Target: TPR Domain containing protein, from Trichomonas vaginalis: MLLSDNIELCEKAIQIGFSSSFTSLSSSLQYVLIRLLCKANRLIDALQCIKMLLHKRPQYAEVWFTLGLIYTFGAQYDEALHAFQKSILFKPNLIEAWANIGTIFELKPEKGDAMQLYKKAMDVTKAQVYFRQKLELLESSIESKPVFVELNDTDYFITPGKEQEIEYLKKVPVIPQNLLTLI
Starting design, a 67-residue minibinder: SIEEFFEELMRRARQYENGEISKEEFIQFLDDYGDEVREAEFDPEDIDKVYDIRIKILFYKIMAIFS

Backbone model:
Amino acid sequence: MLLSDNIELCEKAIQIGFSSSFTSLSSSLQYVLIRLLCKANRLIDALQCIKMLLHKRPQYAEVWFTLGLIYTFGAQYDEALHAFQKSILFKPNLIEAWANIGTIFELKPEKGDAMQLYKKAMDVTKAQVYFRQKLELLESSIESKPVFVELNDTDYFITPGKEQEIEYLKKVPVIPQNLLTLI
Amino acid sequence: SIEEFFEELMRRARQYENGEISKEEFIQFLDDYGDEVREAEFDPEDIDKVYDIRIKILFYKIMAIFS
């Protein structure tokens, strides 16, 4: 079943997953449902489920990452950065979280902070290719548009592909500050 | 004022970089100061500057935690 590109299939999987109480599901299944809600553009429902899961499992790095992505839809980059920072606190080698932190800083006119973040990311993650390429681009006069990346995890969330880009709808609700303070 | 908040952040960052305060002291300051900036009232015209300070606080927090 291709869940990444078919909203109707995503909605059916959501209905099946919510046939029982969300809180009674395993944490991994709760995470799957959160990802499906995001694919179906049910962001308010996704935020409520994230709140419940992070209350139960506050160190769940992938859920913090997903929260960060949701914030990027509304250009709430300070809230996104806080969520991605939590993600790397609990899983320091999560390359995608470091990449998105760097993207937020690349959006600023001065690139010094972004360069320091990419250097730190290489040191912490021991991953060289992506971050070295970003540093080389920033040191050159070649302009590139920074992008946010999705987690490259299981196929049932995202169809495996070379782009790893996720089309996000622009409509994002204002996310309550108290969601961040539950943890 | 927003300029006073940014000056205090830079002062504390310099103290940390010079070894005048510990890593743990600096992280605690960043947490407390982040809360103070969120609770303060700023002129609507300063919204971009408030955003910049919040982003800079998180930058320093990441760099200090992973130092």
């Amino acid at each position: 079943m291709l869940l990444s590109d078919n909203i109707e299939l995503c909605e059916k999987a959501i209905q099946i997953g919510f046939s029982s109480s969300f809180t009674s599901l395993s944490s991994s299944l709760q995470y799957v449902l959160i990802r499906l809600l995001c694919k179906a553009n049910r962001l308010i429902d996704a935020l409520q489920c994230i709140k419940m899961l992070l209350h139960k499992r506050p160190q769940y790095a992938e859920v913090w990452f997903t929260l960060g992505l949701i914030y990027t839809f509304g250009a709430q980059y300070d809230e996104a950065l806080h969520a991605f920072q939590k993600s790397i606190l609990f899983k320091p080698n999560l390359i995608e979280a470091w990449a998105n932190i760097g993207t937020i800083f690349e959006l600023k006119p001065e690139k010094g902070d972004a360069m320091q973040l990419y250097k730190k990311a290489m040191d912490v993650t021991k991953a060289q290719v992506y971050f070295r390429q970003k540093l080389e681009l920033l040191e050159s006069s070649i302009e590139s548009k920074p992008v946010f990346v999705e987690l490259n995890d299981t196929d049932y969330f995202i169809t495996p592909g070379k782009e790893q880009e996720i089309e996000y709808l622009k409509k994002v609700p204002v996310i309550p500050q108290n969601l961040l303070t539950l943890i | 004022s927003i300029e006073e908040f940014f000056e205090e952040l830079m002062r504390r960052a310099r103290q940390y970089e010079n070894g005048e305060i510990s890593k743990e002291e600096f992280i605690q300051f960043l947490d407390d100061y982040g809360d103070e900036v969120r609770e303060a009232e700023f002129d609507p015209e300063d919204i971009d500057k408030v955003y910049d300070i919040r982003i800079k606080i998180l930058f320093y927090k990441i760099m200090a935690i992973f130092s």

Every structure and outcome here is computed: a mutation counts as favorable or unfavorable because a structure prediction model judges the interface that way, not because an assay has shown it.

The first variant carries Y51S. Y51 sits on the binder's third helix and lies against the target's D78, an acidic helix residue. The mutation is predicted to impair binding severely, and the starting design remains the incumbent. Serine is much smaller than tyrosine and gives up the aromatic ring, but the model finds no dependable placement for it, so the contacts cannot say why the loss is so large.

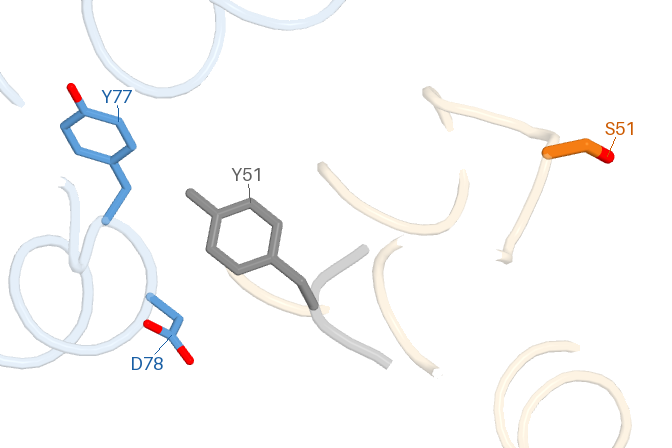
Close-up of Y51S laid onto the earlier design's pose, with the old side chain in gray, the new one in orange and the target's Y77 and D78 in blue. Only one of the repeated predictions is pictured each time, with dashes for its possible hydrogen bonds; a bond that most other predictions lack is treated as absent in the text.

The next variant combines R54H and F59G, both on the binder's third helix. R54 packs against the target's D78 and forms a salt bridge with it; F59 lies among the target's F105, D113, Q116 and L117. Together the mutations are computed to be highly unfavorable, and the incumbent stands. Neither new residue is placed with confidence. Glycine has no side chain to fill the space the phenylalanine occupied, which probably hurts, but the pair cannot be separated.

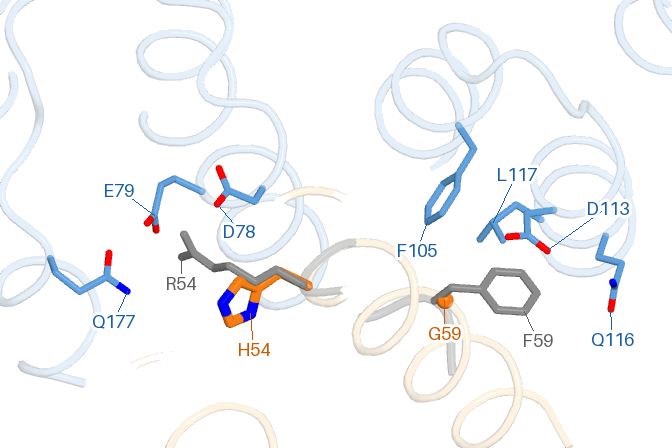
Close-up of R54H and F59G laid onto the earlier design's pose, with the target's D78, E79, F105, D113, Q116, L117 and Q177.

L58T and I65T come together, again on the third helix. In the incumbent, L58 packs on the target's L81 and H82, while I65 rests on the target's L89. Predicted affinity rises, and this variant becomes the new incumbent. T58 keeps L81 and exchanges H82 for the target's Q85; T65 makes only marginal contact with L89. A likely reading is that these two places do not need large greasy side chains and tolerate a small polar one, though the credit belongs to the pair.

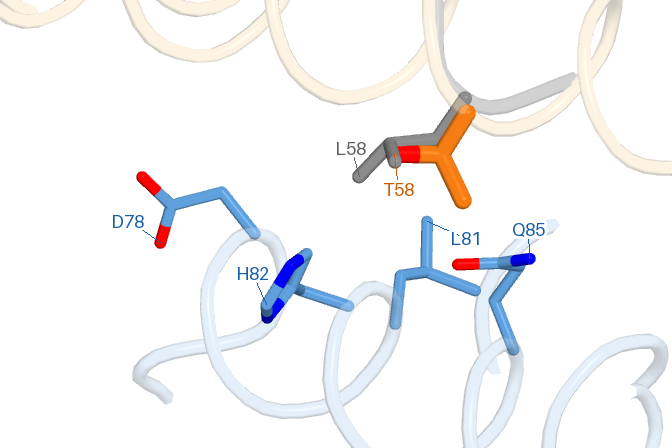
Close-up of L58T, with the target's D78, L81, H82 and Q85.

On that incumbent, Y51M is paired with F59R. Y51 touches the target's D78, and F59 still fills the space between F105, D113, Q116 and L117 of the target. The combination is predicted to be very harmful and is not kept. M51 stays against D78. R59 gains salt bridges to the target's E110 and D113 but loses Q116 and L117. Nearby, the binder's K56 loses its salt bridge with D113, I55 leaves F105 and I62 leaves L117, while D52 pairs with the target's K108 and M63 reaches Q116. The new charge pairs probably do not repay the lost nonpolar packing.

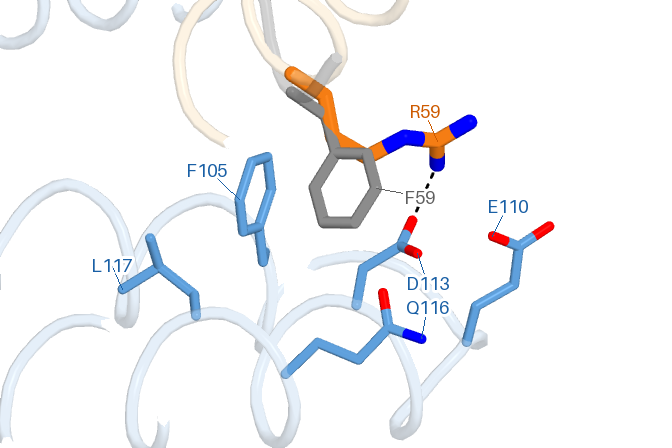
Close-up of F59R, with the target's F105, E110, D113, Q116 and L117.

Y51M appears again, this time with R54W. The residues replaced are the tyrosine against the target's D78 and the arginine that both packs on D78 and pairs with its charge. The model sees practically no difference in binding, so the incumbent is retained. M51 moves to the target's Y77, and W54 packs on D78 without a salt bridge. The binder's I55 trades D78 and L81 for K108, T58 trades Q85 for F105, and K56 now packs on D113. Contacts lost and gained may simply offset each other.

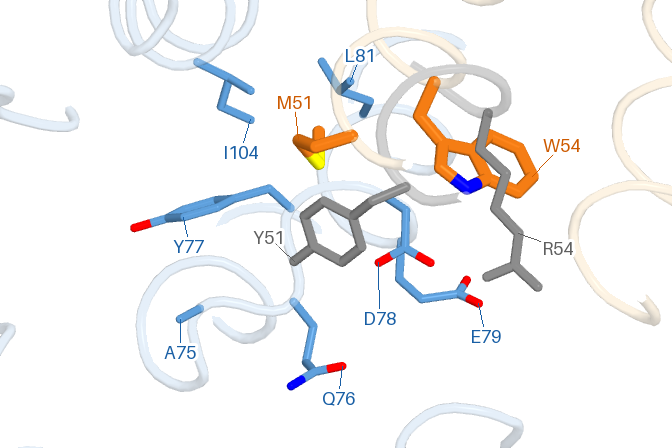
Close-up of Y51M and R54W, with the target's A75, Q76, Y77, D78, E79, L81 and I104.

F66Y alters a residue near the end of the third helix. F66 packs on the target's I88, P92, W98, K120 and V124, and its backbone hydrogen-bonds to K120. The mutation is computed to be unfavorable, and the incumbent holds. Yet Y66 keeps all of that, and its side chain adds hydrogen bonds to the backbone of the target's I88 and L89; elsewhere, the binder's D52 gains a salt bridge with K108. The contacts do not explain the decline.

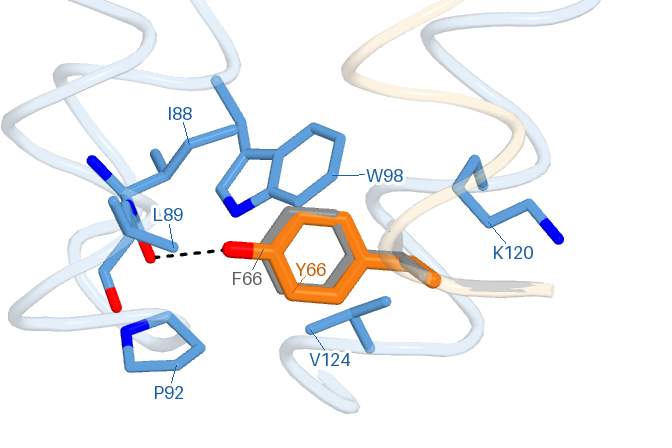
Close-up of F66Y, with the target's I88, L89, P92, W98, K120 and V124.

Next come F6W, on the binder's first helix, and K61M, on the third. F6 has no steady contact with the target, and K61 only grazes the target's Q85. The pair is predicted to improve binding and becomes the incumbent. M61 now packs properly on Q85, while W6 still has no lasting contact. Methionine's flexible, uncharged chain plausibly suits this spot better than lysine's charge, but a contribution from W6 cannot be excluded.

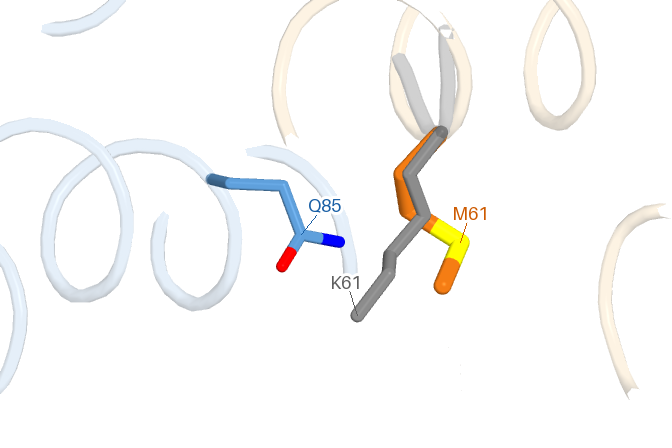
Close-up of K61M, with the target's Q85.

R38F and F66R are tried together. R38, on the binder's second helix, forms a salt bridge with the target's E79 and packs on H82; F66 occupies its largely nonpolar site by I88, P92, W98, K120 and V124. Predicted affinity falls sharply, and the incumbent is unchanged. Neither replacement has a reliable position. An arginine at 66 would bring positive charge toward the target's K120, a probable liability, but losing R38 may matter too.

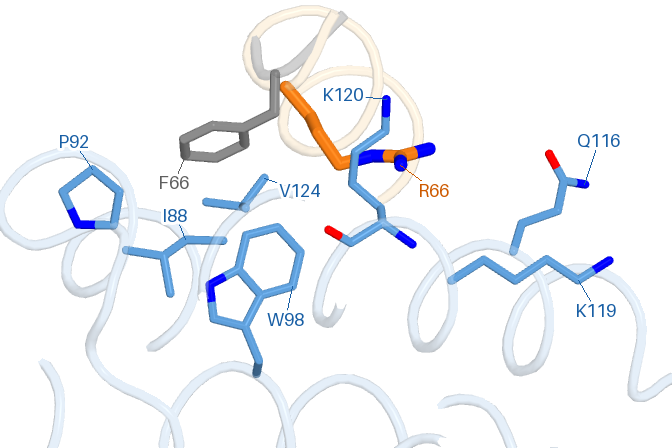
Close-up of F66R laid onto the earlier design's pose, with the target's I88, P92, W98, Q116, K119, K120 and V124.

F59L is a single mutation at the phenylalanine packed against the target's F105, D113, Q116 and L117. It is predicted to be harmful, and the incumbent stays. L59 touches the same four residues, so the list of neighbors alone does not account for the loss; leucine's smaller, nonaromatic side chain may fill the space less well. Other contacts shift as well. The binder's R38 loses its salt bridge with E79, and Y51 and I55 both leave D78 for K108, with the Y51 side chain also hydrogen-bonding to the backbone of the target's I104.

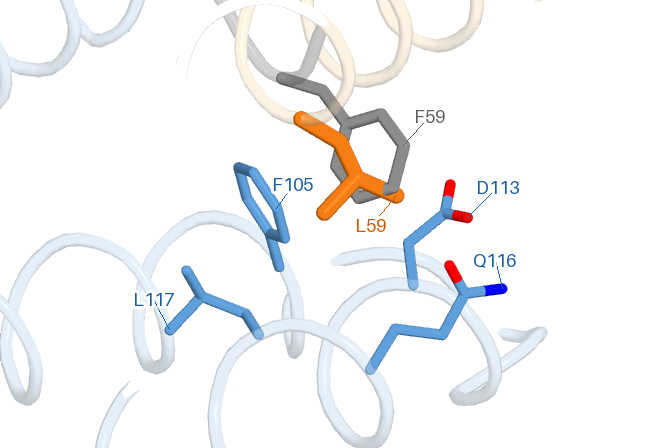
Close-up of F59L, with the target's F105, D113, Q116 and L117.

Y51S is now made on the incumbent, which already carries F6W, L58T, K61M and I65T. As before, Y51 packs on the target's D78. Here the mutation is computed to be favorable, and the variant becomes the incumbent. S51 is placed with confidence and still touches D78. A small polar residue is compatible with an acidic neighbor, but that was equally true in the starting design, where the same change was strongly unfavorable. The surrounding mutations presumably make the difference; the contacts do not show how.

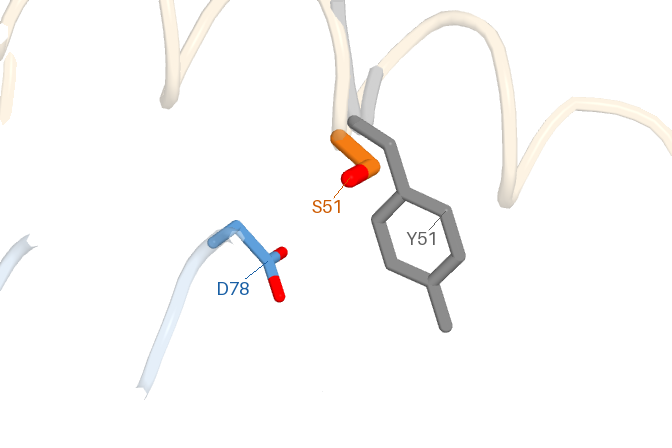
Close-up of Y51S, with the target's D78.

F66A trims the side chain that packs on the target's I88, P92, W98, K120 and V124. It is predicted to impair binding, and the incumbent is kept. A66 holds on to W98 and K120 only, and the backbone hydrogen bond to K120 is gone. Alanine is probably too small to cover this nonpolar patch.

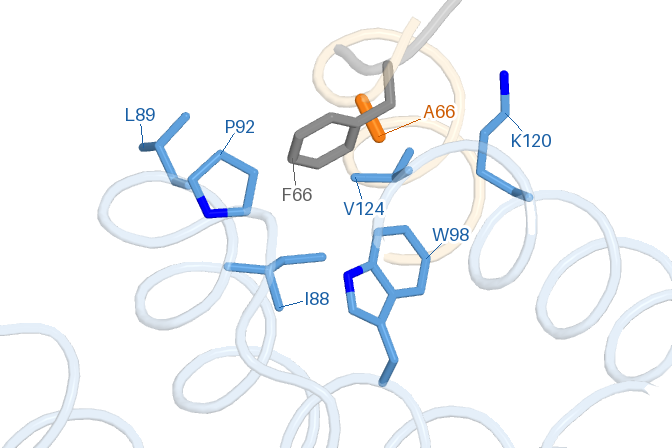
Close-up of F66A, with the target's I88, L89, P92, W98, K120 and V124.

M61Y changes the methionine that packs on the target's Q85. Predicted affinity falls, and the incumbent remains in place. Y61 packs on Q85 too, so the contacts offer no clear cause; tyrosine's bulkier, more rigid side chain may be a poorer fit.

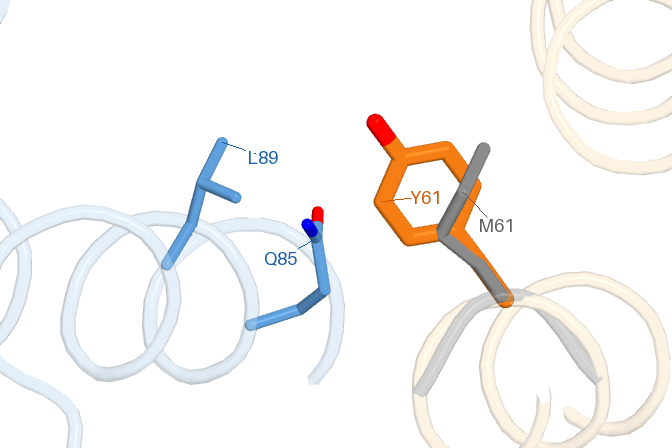
Close-up of M61Y, with the target's Q85 and L89.

M63E replaces a third-helix methionine that packs on the target's K120. The change is predicted to be severely harmful, and the incumbent survives. Glutamate's negative charge might be expected to suit a lysine, but the model gives E63 no trustworthy position. Opposite charge is evidently not enough here, and the contacts cannot show what fails.

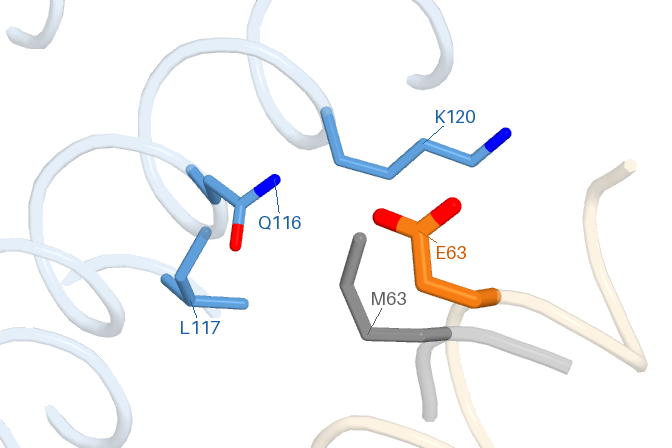
Close-up of M63E, with the target's Q116, L117 and K120.

F66N puts a smaller, polar side chain where F66 meets the target's I88, P92, W98, K120 and V124. It is predicted to be roughly neutral, and the incumbent is not replaced. N66 retains W98, K120 and the backbone hydrogen bond to K120, but loses I88, P92 and V124. Keeping that hydrogen bond may help it fare better than alanine, though this is only a tentative reading.

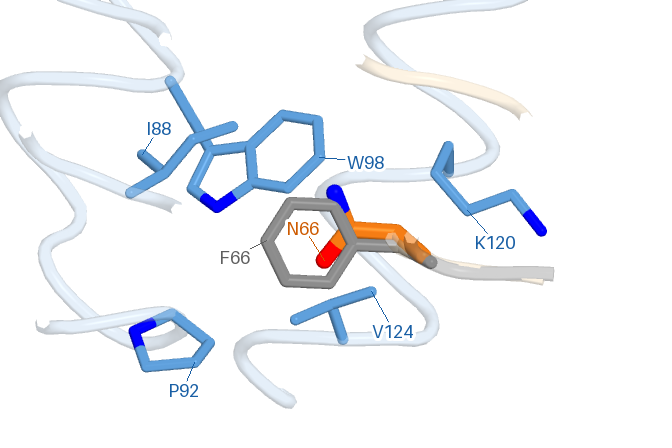
Close-up of F66N, the old binder laid onto the new pose, with the target's I88, P92, W98, K120 and V124.

S51Y and F59H are combined. S51 touches the target's D78, and F59 packs on F105, D113, Q116 and L117. Together they are computed to be strongly unfavorable, and the incumbent is unchanged. Y51 rests on D78 again. H59 keeps F105 and D113 and hydrogen-bonds to Q116 but loses L117, which the binder's M63 now reaches. Histidine's smaller, more polar ring is probably a weak substitute for phenylalanine, but restoring tyrosine at 51 may share the blame.

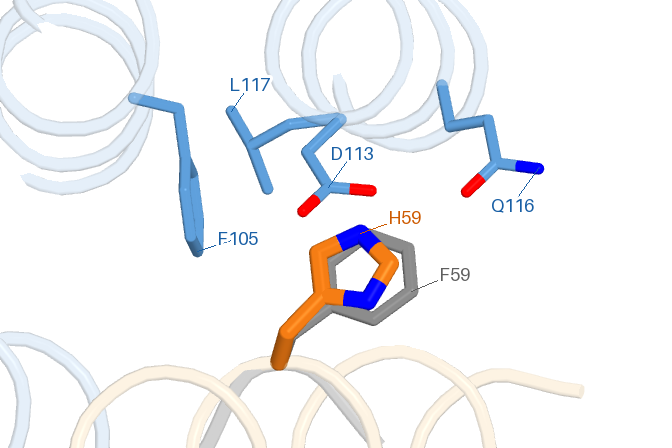
Close-up of F59H, with the target's F105, D113, Q116 and L117.

The best design overall is therefore the incumbent carrying F6W, Y51S, L58T, K61M and I65T, with a confidently predicted interface and a large computed gain over the start.

Final design: SIEEFWEELMRRARQYENGEISKEEFIQFLDDYGDEVREAEFDPEDIDKVSDIRIKITFYMIMATFS

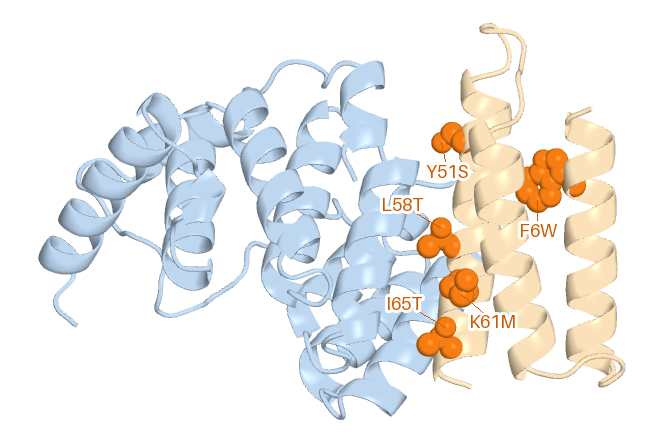
The whole final complex, with the target in pale blue, the binder in pale orange and the side chains that differ from the start as orange spheres.

The predictions favor a binder whose third helix carries the interface. Position 59 wants phenylalanine, set among the target's F105, D113, Q116 and L117: leucine alone is unfavorable, and glycine, arginine and histidine each appear in harmful pairs. Position 66 also favors phenylalanine against I88, P92, W98, K120 and V124. Asparagine is tolerated, alanine and tyrosine are worse, and arginine belongs to a very harmful pair. Position 63 should stay methionine rather than glutamate, despite the nearby K120.

Position 61 favors methionine beside the target's Q85; tyrosine is worse, and the gain over lysine came alongside F6W. Threonine suits 58 and 65 as a pair, so large nonpolar side chains are not required at both. Position 51 depends on context: serine beside D78 is favored only once the other mutations are present, and should be retested whenever its surroundings change.

Charge complements the packing. In the final model, the binder's R54 pairs with the target's D78 and E79, K56 with D113, and D52 with K108. These are sensible to keep, though R54W was neutral alongside Y51M, so the R54 pairing may not be essential. I62, packed among Q85, I88, W98, I101 and L117, was never varied, and its nonpolar side chain is best left alone until tested. Above all, avoid trading the nonpolar packing at 59 for charge, or bringing positive charge to 66.